# Fitting an antibody to a winged helix-turn-helix regulator

A glutamate at the end of a helix sits among the heavy-chain loops of our starting antibody Fv, offering both a negative charge and a backbone to hydrogen-bond with. It belongs to the target, a winged helix-turn-helix transcriptional regulator from an Anaerolineae bacterium. Every structure and binding change here is a computational prediction, not an observation.

Target: MEDLSHSDAERQADIFSVLSNPKRILILRALAEGELSVGDVAQMVDISMQNASHHLRLMKDKGILIRHRKGQSIFYQIAAPEIVAGILEMDPDPAELKDE

Starting design: VH: EVQLQESGPSLVKPSQTLSLTCSVTGDSVGLRAWSWIRKFPGNKLEYMGYIRRAGIINYHPSLKSRISITRDTSKNQYYLQLNSVTTEDTATYYCARQNKGYWGQGTSVTVSS VL: DIVLTQSPATLSVTPGDSVSLSCRASQSVNQALHWYQQKSHESPRLLIKYASILQSGIPSRFSGSGSGTDFTLSINSVETEDFGMYFCQQFFDSVITFGGGTKLEIK

Folding the sequences together gives this model.
Amino acid sequence: MEDLSHSDAERQADIFSVLSNPKRILILRALAEGELSVGDVAQMVDISMQNASHHLRLMKDKGILIRHRKGQSIFYQIAAPEIVAGILEMDPDPAELKDE
Amino acid sequence: EVQLQESGPSLVKPSQTLSLTCSVTGDSVGLRAWSWIRKFPGNKLEYMGYIRRAGIINYHPSLKSRISITRDTSKNQYYLQLNSVTTEDTATYYCARQNKGYWGQGTSVTVSS
Amino acid sequence: DIVLTQSPATLSVTPGDSVSLSCRASQSVNQALHWYQQKSHESPRLLIKYASILQSGIPSRFSGSGSGTDFTLSINSVETEDFGMYFCQQFFDSVITFGGGTKLEIK
Repeated sequence: MEDLSHSDAERQADIFSVLSNPKRILILRALAEGELSVGDVAQMVDISMQNASHHLRLMKDKGILIRHRKGQSIFYQIAAPEIVAGILEMDPDPAELKDE
Repeated sequence: EVQLQESGPSLVKPSQTLSLTCSVTGDSVGLRAWSWIRKFPGNKLEYMGYIRRAGIINYHPSLKSRISITRDTSKNQYYLQLNSVTTEDTATYYCARQNKGYWGQGTSVTVSS
Repeated sequence: DIVLTQSPATLSVTPGDSVSLSCRASQSVNQALHWYQQKSHESPRLLIKYASILQSGIPSRFSGSGSGTDFTLSINSVETEDFGMYFCQQFFDSVITFGGGTKLEIK
């Protein structure tokens, strides 16, 4: 199946590489509740602005998120919810959130 | 298992402040996003706003000058405060988990002199 | 504000009919759209998330489709418990809005 082989597998591998990082999982769960600015993501996930921006750009480049500007702020939201539907249904472990 | 229940006055006079409480069981108020929605006579729904983890707040712009959504994690409650009410604020008010299927039963509030 | 226009305003059907309810957005909301059901004297019930994802516990006769500006809620073989109001809600941006609703009533 040449048309299903390498490009589909590469796309799937890209998606799994996004999902293999716990901070990006937390970002997805936060975005399931609505769009966020880069600063809001940084605050919710307890990471630096630079680190949040890096994750968000990576996830956008892989097609998981889209972004748009509102004034001087950049906002992100989920672009392909069907791809990450299982993550969107999961609530964070209360113990993980209490450590924040 | 998650349950939400609204409480507060059913009658408020014009120009006063409407204050409602949502009591949550089965989950922690501090860990999730929680919203207020209201339904006017005539079946029109209005999303009022939410409060979410880290204290991030979103208000409908038409209400921004009058609305406050706060929470008390020790009581596992979150609150709606709507200042300077008019008869146009007469509605059924719902608390809900944002983007999930958990809603309170709703509480009817009439604004009348 | 993003305006959601639902049509028809009222739909009268016999149990067993299959129906489609329309929600049109004034601008693209991508897939950031939910469908709710509300029966008399009840709180809204979430049916469909992100335009097409069936909420847990909702019967499979409900389905959603669409992206961008045009969205459809479909009910295959309407049951008597399905009569009531149906609302779409967009959450594409920070100004979250609802449609005006469609009343599904028994013919």

That glutamate is E33. Antibody residues are marked VH or VL and numbered sequentially along each chain; unmarked residues are the target's. Each trial modifies the baseline, the best design so far.

## The VH loops around E33 and the target's tail

Problem 1: VH L31 rests against P94 and L97, while VH N99 hydrogen-bonds to the A32 backbone. What do VH L31->Y and VH N99->I do?

Solution: Computed binding goes up, and both changes enter the baseline. The tyrosine keeps the L97 contact and the isoleucine lies against E33, while VL Y50 and VL F91 settle onto A32 and G34. This packing may outweigh the lost salt bridge between VH R52 and E33.

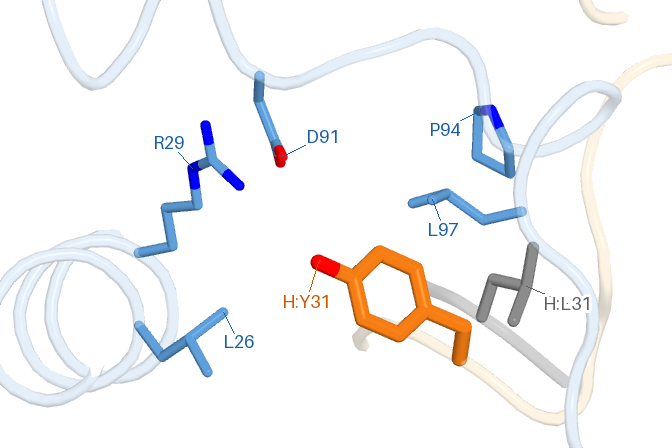
VH L31->Y, with the old side chain gray, the new one orange, and target residues including P94 and L97 blue. Here and below, any dashes link polar atoms that lie close in one sampled model; the text counts only contacts that most of the models share.

Problem 2: VH Y50 grazes L36, and VH K100 brushes L88, E89 and D91. How do VH Y50->T and VH K100->Q fare?

Solution: The pair underperforms in silico. The threonine makes no lasting contact, the glutamine only skims E33, and the antibody shifts. Losing a positive charge beside acidic residues may contribute.

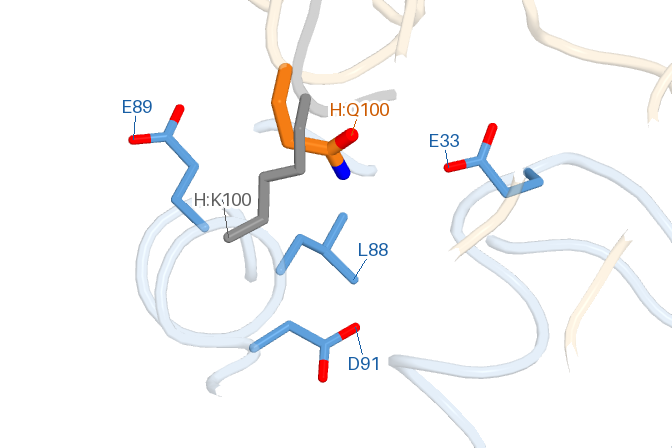
VH K100->Q with target E33, L88, E89 and D91.

Problem 3: VH Y31 leans on L97, and VH K100 lies near E89 and D91. What about VH Y31->Q with VH K100->Y?

Solution: This scores far below the baseline. No reliable binding arrangement emerges, so contacts cannot explain why.

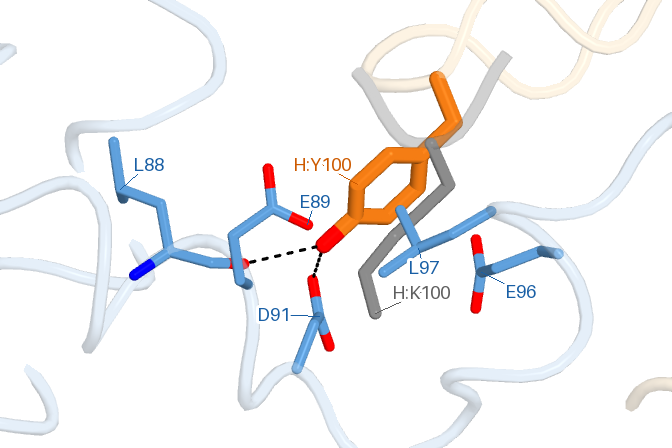
VH K100->Y with target L88, E89 and D91.

Problem 4: VH G26 lightly meets P94 and A95, as VH Y50 does L36. What follows from VH G26->W and VH Y50->W?

Solution: Computed binding drops sharply, and the antibody's placement is uncertain. Two bulky rings may be hard to accommodate.

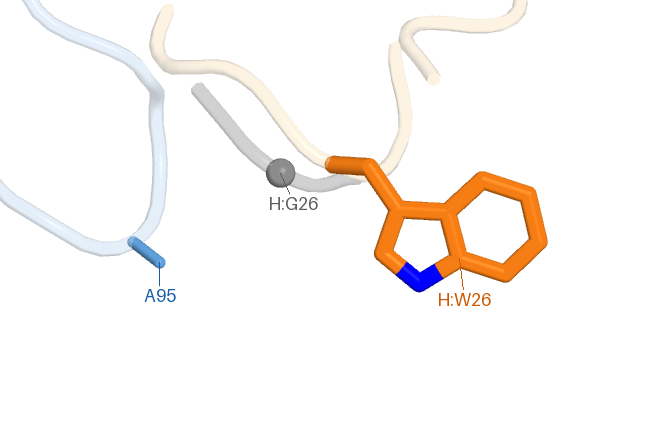
VH G26->W with target A95.

Problem 5: VH R32 forms a salt bridge with D91 and bonds to the P92 backbone; VH I99 contacts E33. What happens with VH R32->G and the reversion VH I99->N?

Solution: Together they are predicted to impair binding. The asparagine still meets E33, but the glycine merely grazes it, suggesting that nothing here compensates for the arginine's lost bonds.

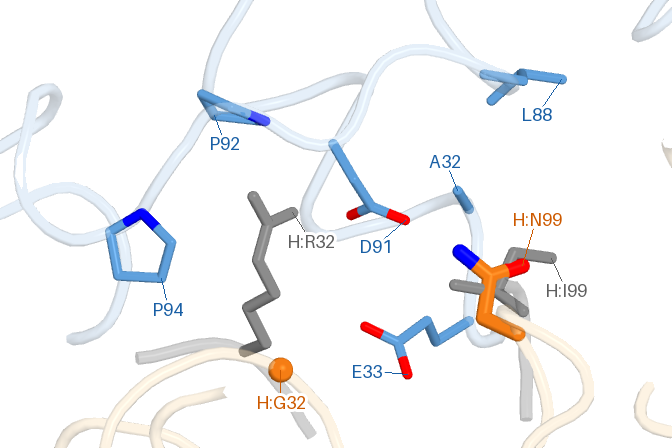
VH R32->G and VH I99->N with target E33, D91 and P92.

## The VL contacts and the VH rim

Problem 6: VL F92 lies against H68 and Q77. Its backbone bonds to Q77, and that of VL S94 to E35. How do VL F92->L and VL S94->A compare?

Solution: They underperform badly in silico, leaving no trustworthy complex. Backbone bonds could survive either swap, so lost aromatic packing is one possible cause.

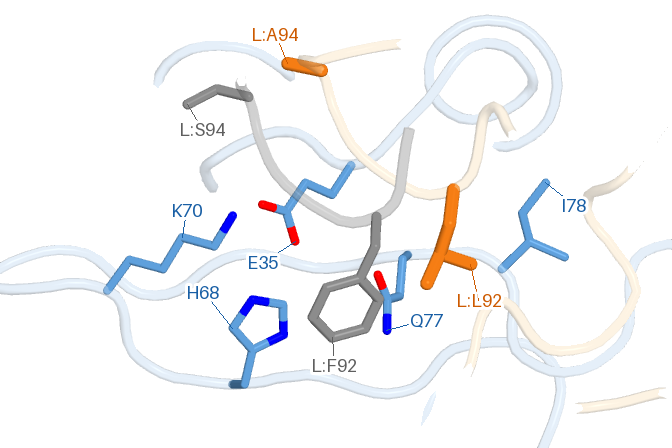
VL F92->L and VL S94->A with target E35, H68 and Q77.

Problem 7: VH G26 skims P94 and A95, and VL I53 sits against P81. What comes of VH G26->H plus VL I53->T?

Solution: The pair is predicted to be strongly deleterious, with the geometry unresolved. Glycine's flexibility or isoleucine's nonpolar surface may be missed.

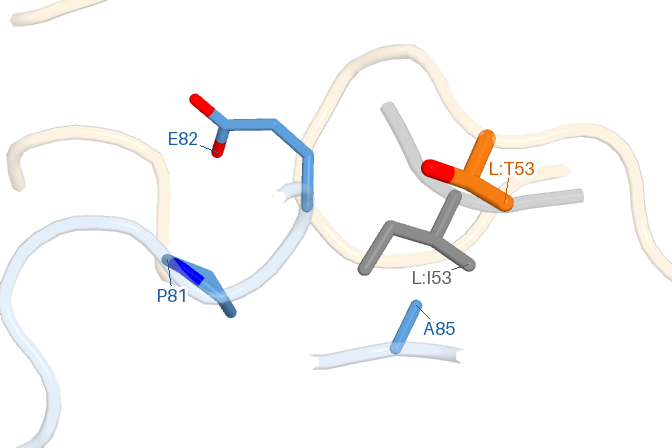
VL I53->T with target P81, E82 and A85.

Problem 8: VH G30 has no consistent partner, while VH A54 touches Q43. What do VH G30->K and VH A54->T bring?

Solution: Computed binding falls steeply. Without a dependable structure, the cause stays open.

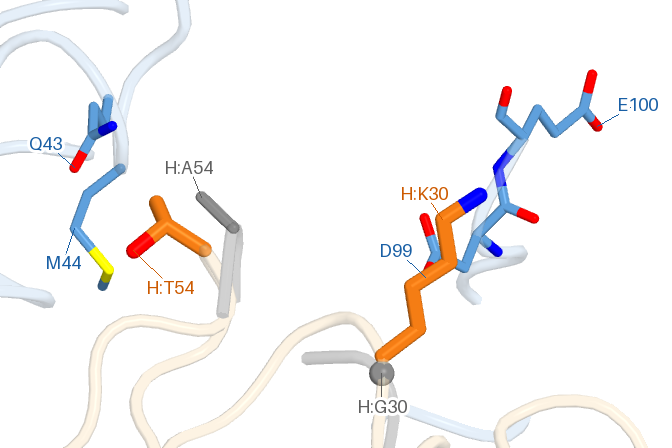
VH G30->K and VH A54->T, overlaid on the baseline's pose, with target Q43, M44, D99 and E100.

Problem 9: VH R32 bonds to D91 and P92, and VL Q31 rests on P81. What if VH R32->G accompanies VL Q31->K?

Solution: The variant scores far above the baseline and replaces it. The lysine keeps P81 and adds a salt bridge to E82, while VH R52 gains packing and a backbone bond at E33. Since the same glycine appears in trial 5's losing pair, the new charge pairing is a plausible driver, though neither change is tested alone.

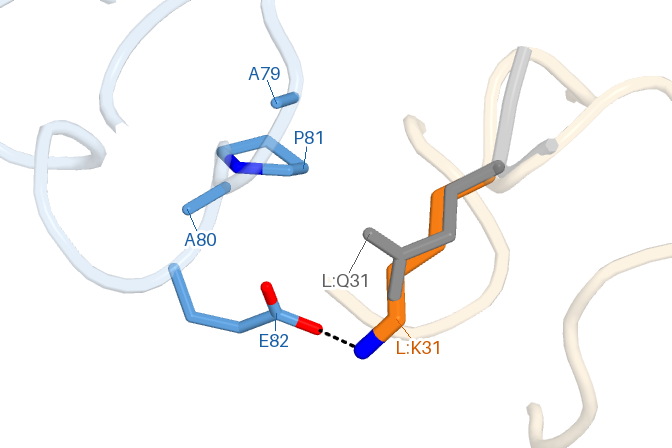
VL Q31->K with target P81 and E82.

## CDR-H2 and its VL neighbours

Problem 10: VH Y50 brushes E35 and L36, and VL F91 brushes A32 and G34. What is the effect of VH Y50->R with VL F91->L?

Solution: They are predicted to impair binding severely. The arginine bonds to the E33 backbone and the leucine makes only glancing contacts. VH R52 loses its bonds to E33 and G34, so the two arginines may compete.

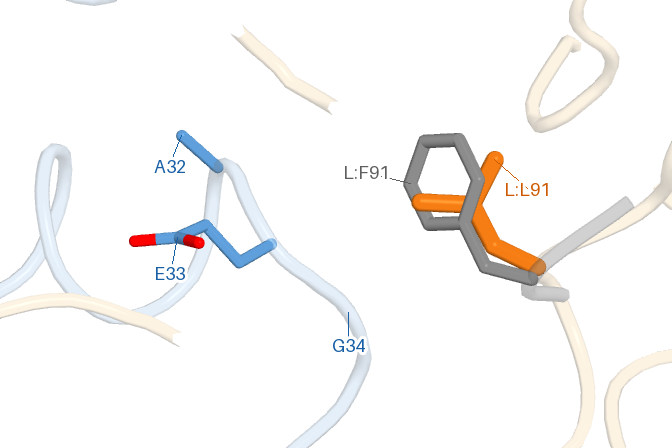
VL F91->L with target A32, E33 and G34.

Problem 11: VH R52 bonds to the backbones of A30, E33 and G34, and VL K31 pairs with E82. How do VH R52->K and VL K31->L fare?

Solution: Computed binding goes down a long way. VH K52 retains only packing against M44, and VL L31 only against P81. Lysine probably cannot reproduce arginine's fan of hydrogen bonds, and leucine cannot form a salt bridge.

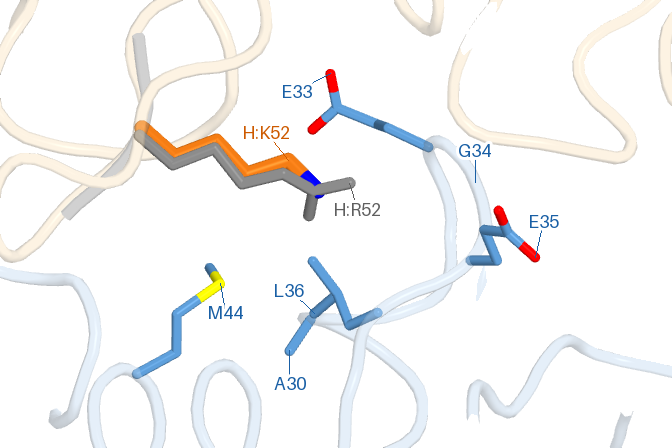
VH R52->K with target A30, E33, G34 and M44.

Problem 12: VH A54 touches Q43, while VL I96 has no stable target contact. What about VH A54->H and VL I96->W?

Solution: The pair outperforms the baseline in silico and is carried forward. The histidine hydrogen-bonds to D46 and the Q43 backbone, and through its own backbone to E100; the tryptophan just reaches E33 and G34. VH R53 gains a salt bridge to D46, and VH Y31 picks up A30 and M44. The wider polar network likely helps.

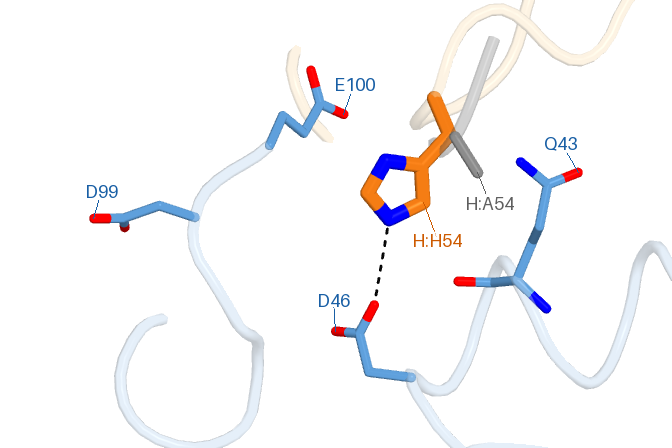
VH A54->H with target Q43, D46 and E100.

## Around E33, D91 and M44

Problem 13: VH Y50 grazes E35 and L36, and VH R97 forms salt bridges with E33 and D91. What do VH Y50->A and VH R97->I do?

Solution: The result scores far below the baseline. Neither new residue holds a contact, and the two carboxylates presumably miss their positive partner.

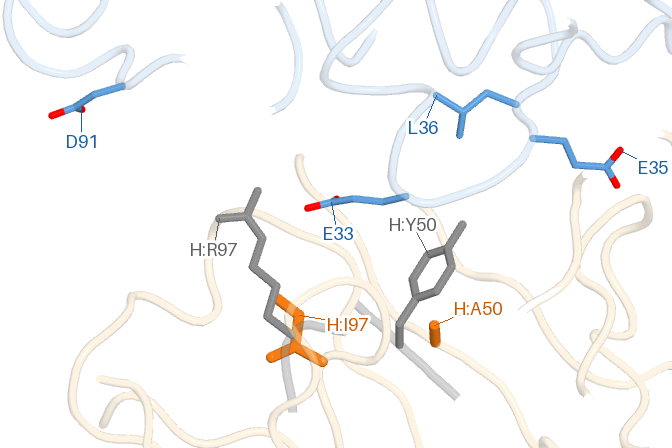
VH Y50->A and VH R97->I with target E33, E35, L36 and D91.

Problem 14: VH I99 lies against E33, and VL D93 skims E35 and K70. What follows from VH I99->R with VL D93->Y?

Solution: The combination is predicted to be highly deleterious, although the arginine bridges E33 and D91 and the tyrosine meets H68. The antibody shifts and VH Y31 loses A30 and M44, which may cost more than the new contacts supply.

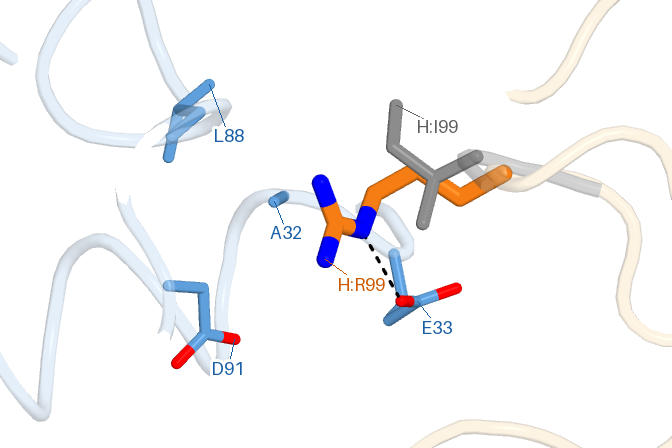
VH I99->R with target A32, E33 and D91.

Problem 15: VH Y31 bonds to the A30 backbone and nestles among M44, D91, P92 and L97; VH I56 covers D40, Q43 and M44. How do VH Y31->T and VH I56->R compare?

Solution: They underperform heavily in silico, with no credible docking. Disrupted packing around M44 is a reasonable guess.

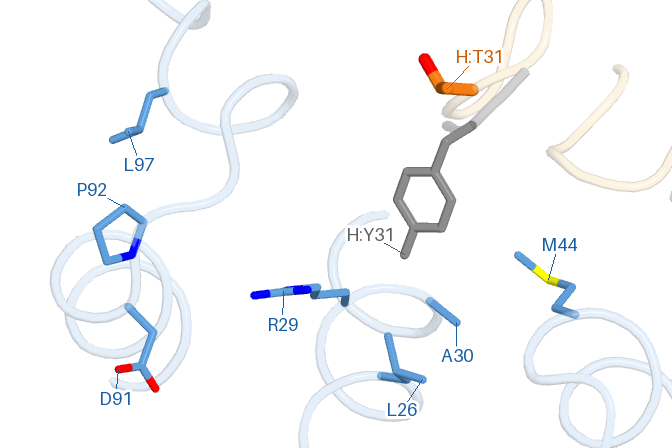
VH Y31->T with target A30, M44, D91, P92 and L97.

Problem 16: VH R97 bridges E33 and D91, while VL N30 lightly touches I66 and Q77. What happens with VH R97->K and VL N30->F?

Solution: Computed binding plunges. The phenylalanine meets I66, but the lysine forms neither salt bridge, suggesting that arginine's reach and shape matter alongside its charge.

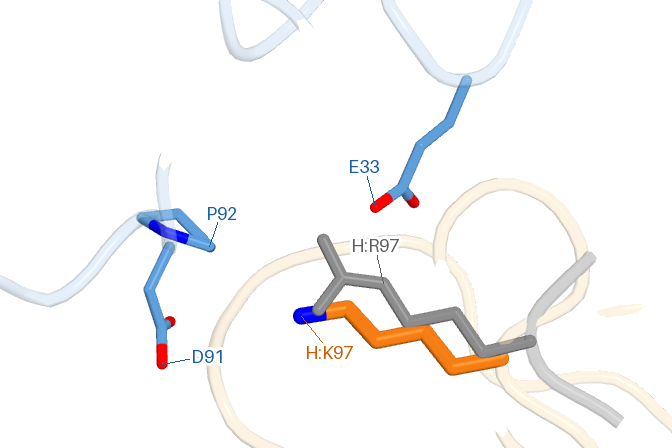
VH R97->K with target E33, D91 and P92.

## The whole interface

The best design comes from trial 12 and scores far above the start in predicted binding. It carries VH L31->Y, R32->G, A54->H and N99->I, plus VL Q31->K and I96->W.

Final design: VH: EVQLQESGPSLVKPSQTLSLTCSVTGDSVGYGAWSWIRKFPGNKLEYMGYIRRHGIINYHPSLKSRISITRDTSKNQYYLQLNSVTTEDTATYYCARQIKGYWGQGTSVTVSS VL: DIVLTQSPATLSVTPGDSVSLSCRASQSVNKALHWYQQKSHESPRLLIKYASILQSGIPSRFSGSGSGTDFTLSINSVETEDFGMYFCQQFFDSVWTFGGGTKLEIK

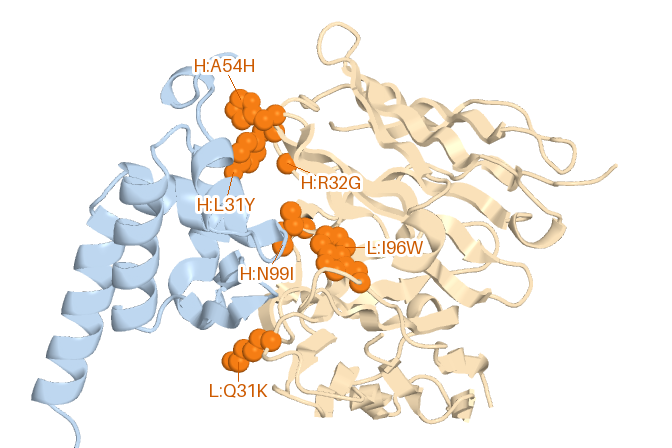
The final complex, with the target pale blue, the antibody pale orange and side chains that differ from the start as orange spheres.

Because changes come in pairs, single-position preferences remain inferences. The predictions favor precisely placed positive groups on this acidic surface: arginine at VH 97 for E33 and D91, arginine at VH 52 for the backbone around E33, and lysine at VL 31 for E82.

Around these, they favor tyrosine at VH 31, hydrogen-bonding histidine at VH 54, and nonpolar packing from VH I56, VH I99, VL I53 and VL F92. They argue against swapping either key arginine for lysine, adding arginines at VH 50, 56 or 99, or putting rings at VH 26. Even slight contacts deserve care: every pair that replaces VH Y50 lowers computed binding.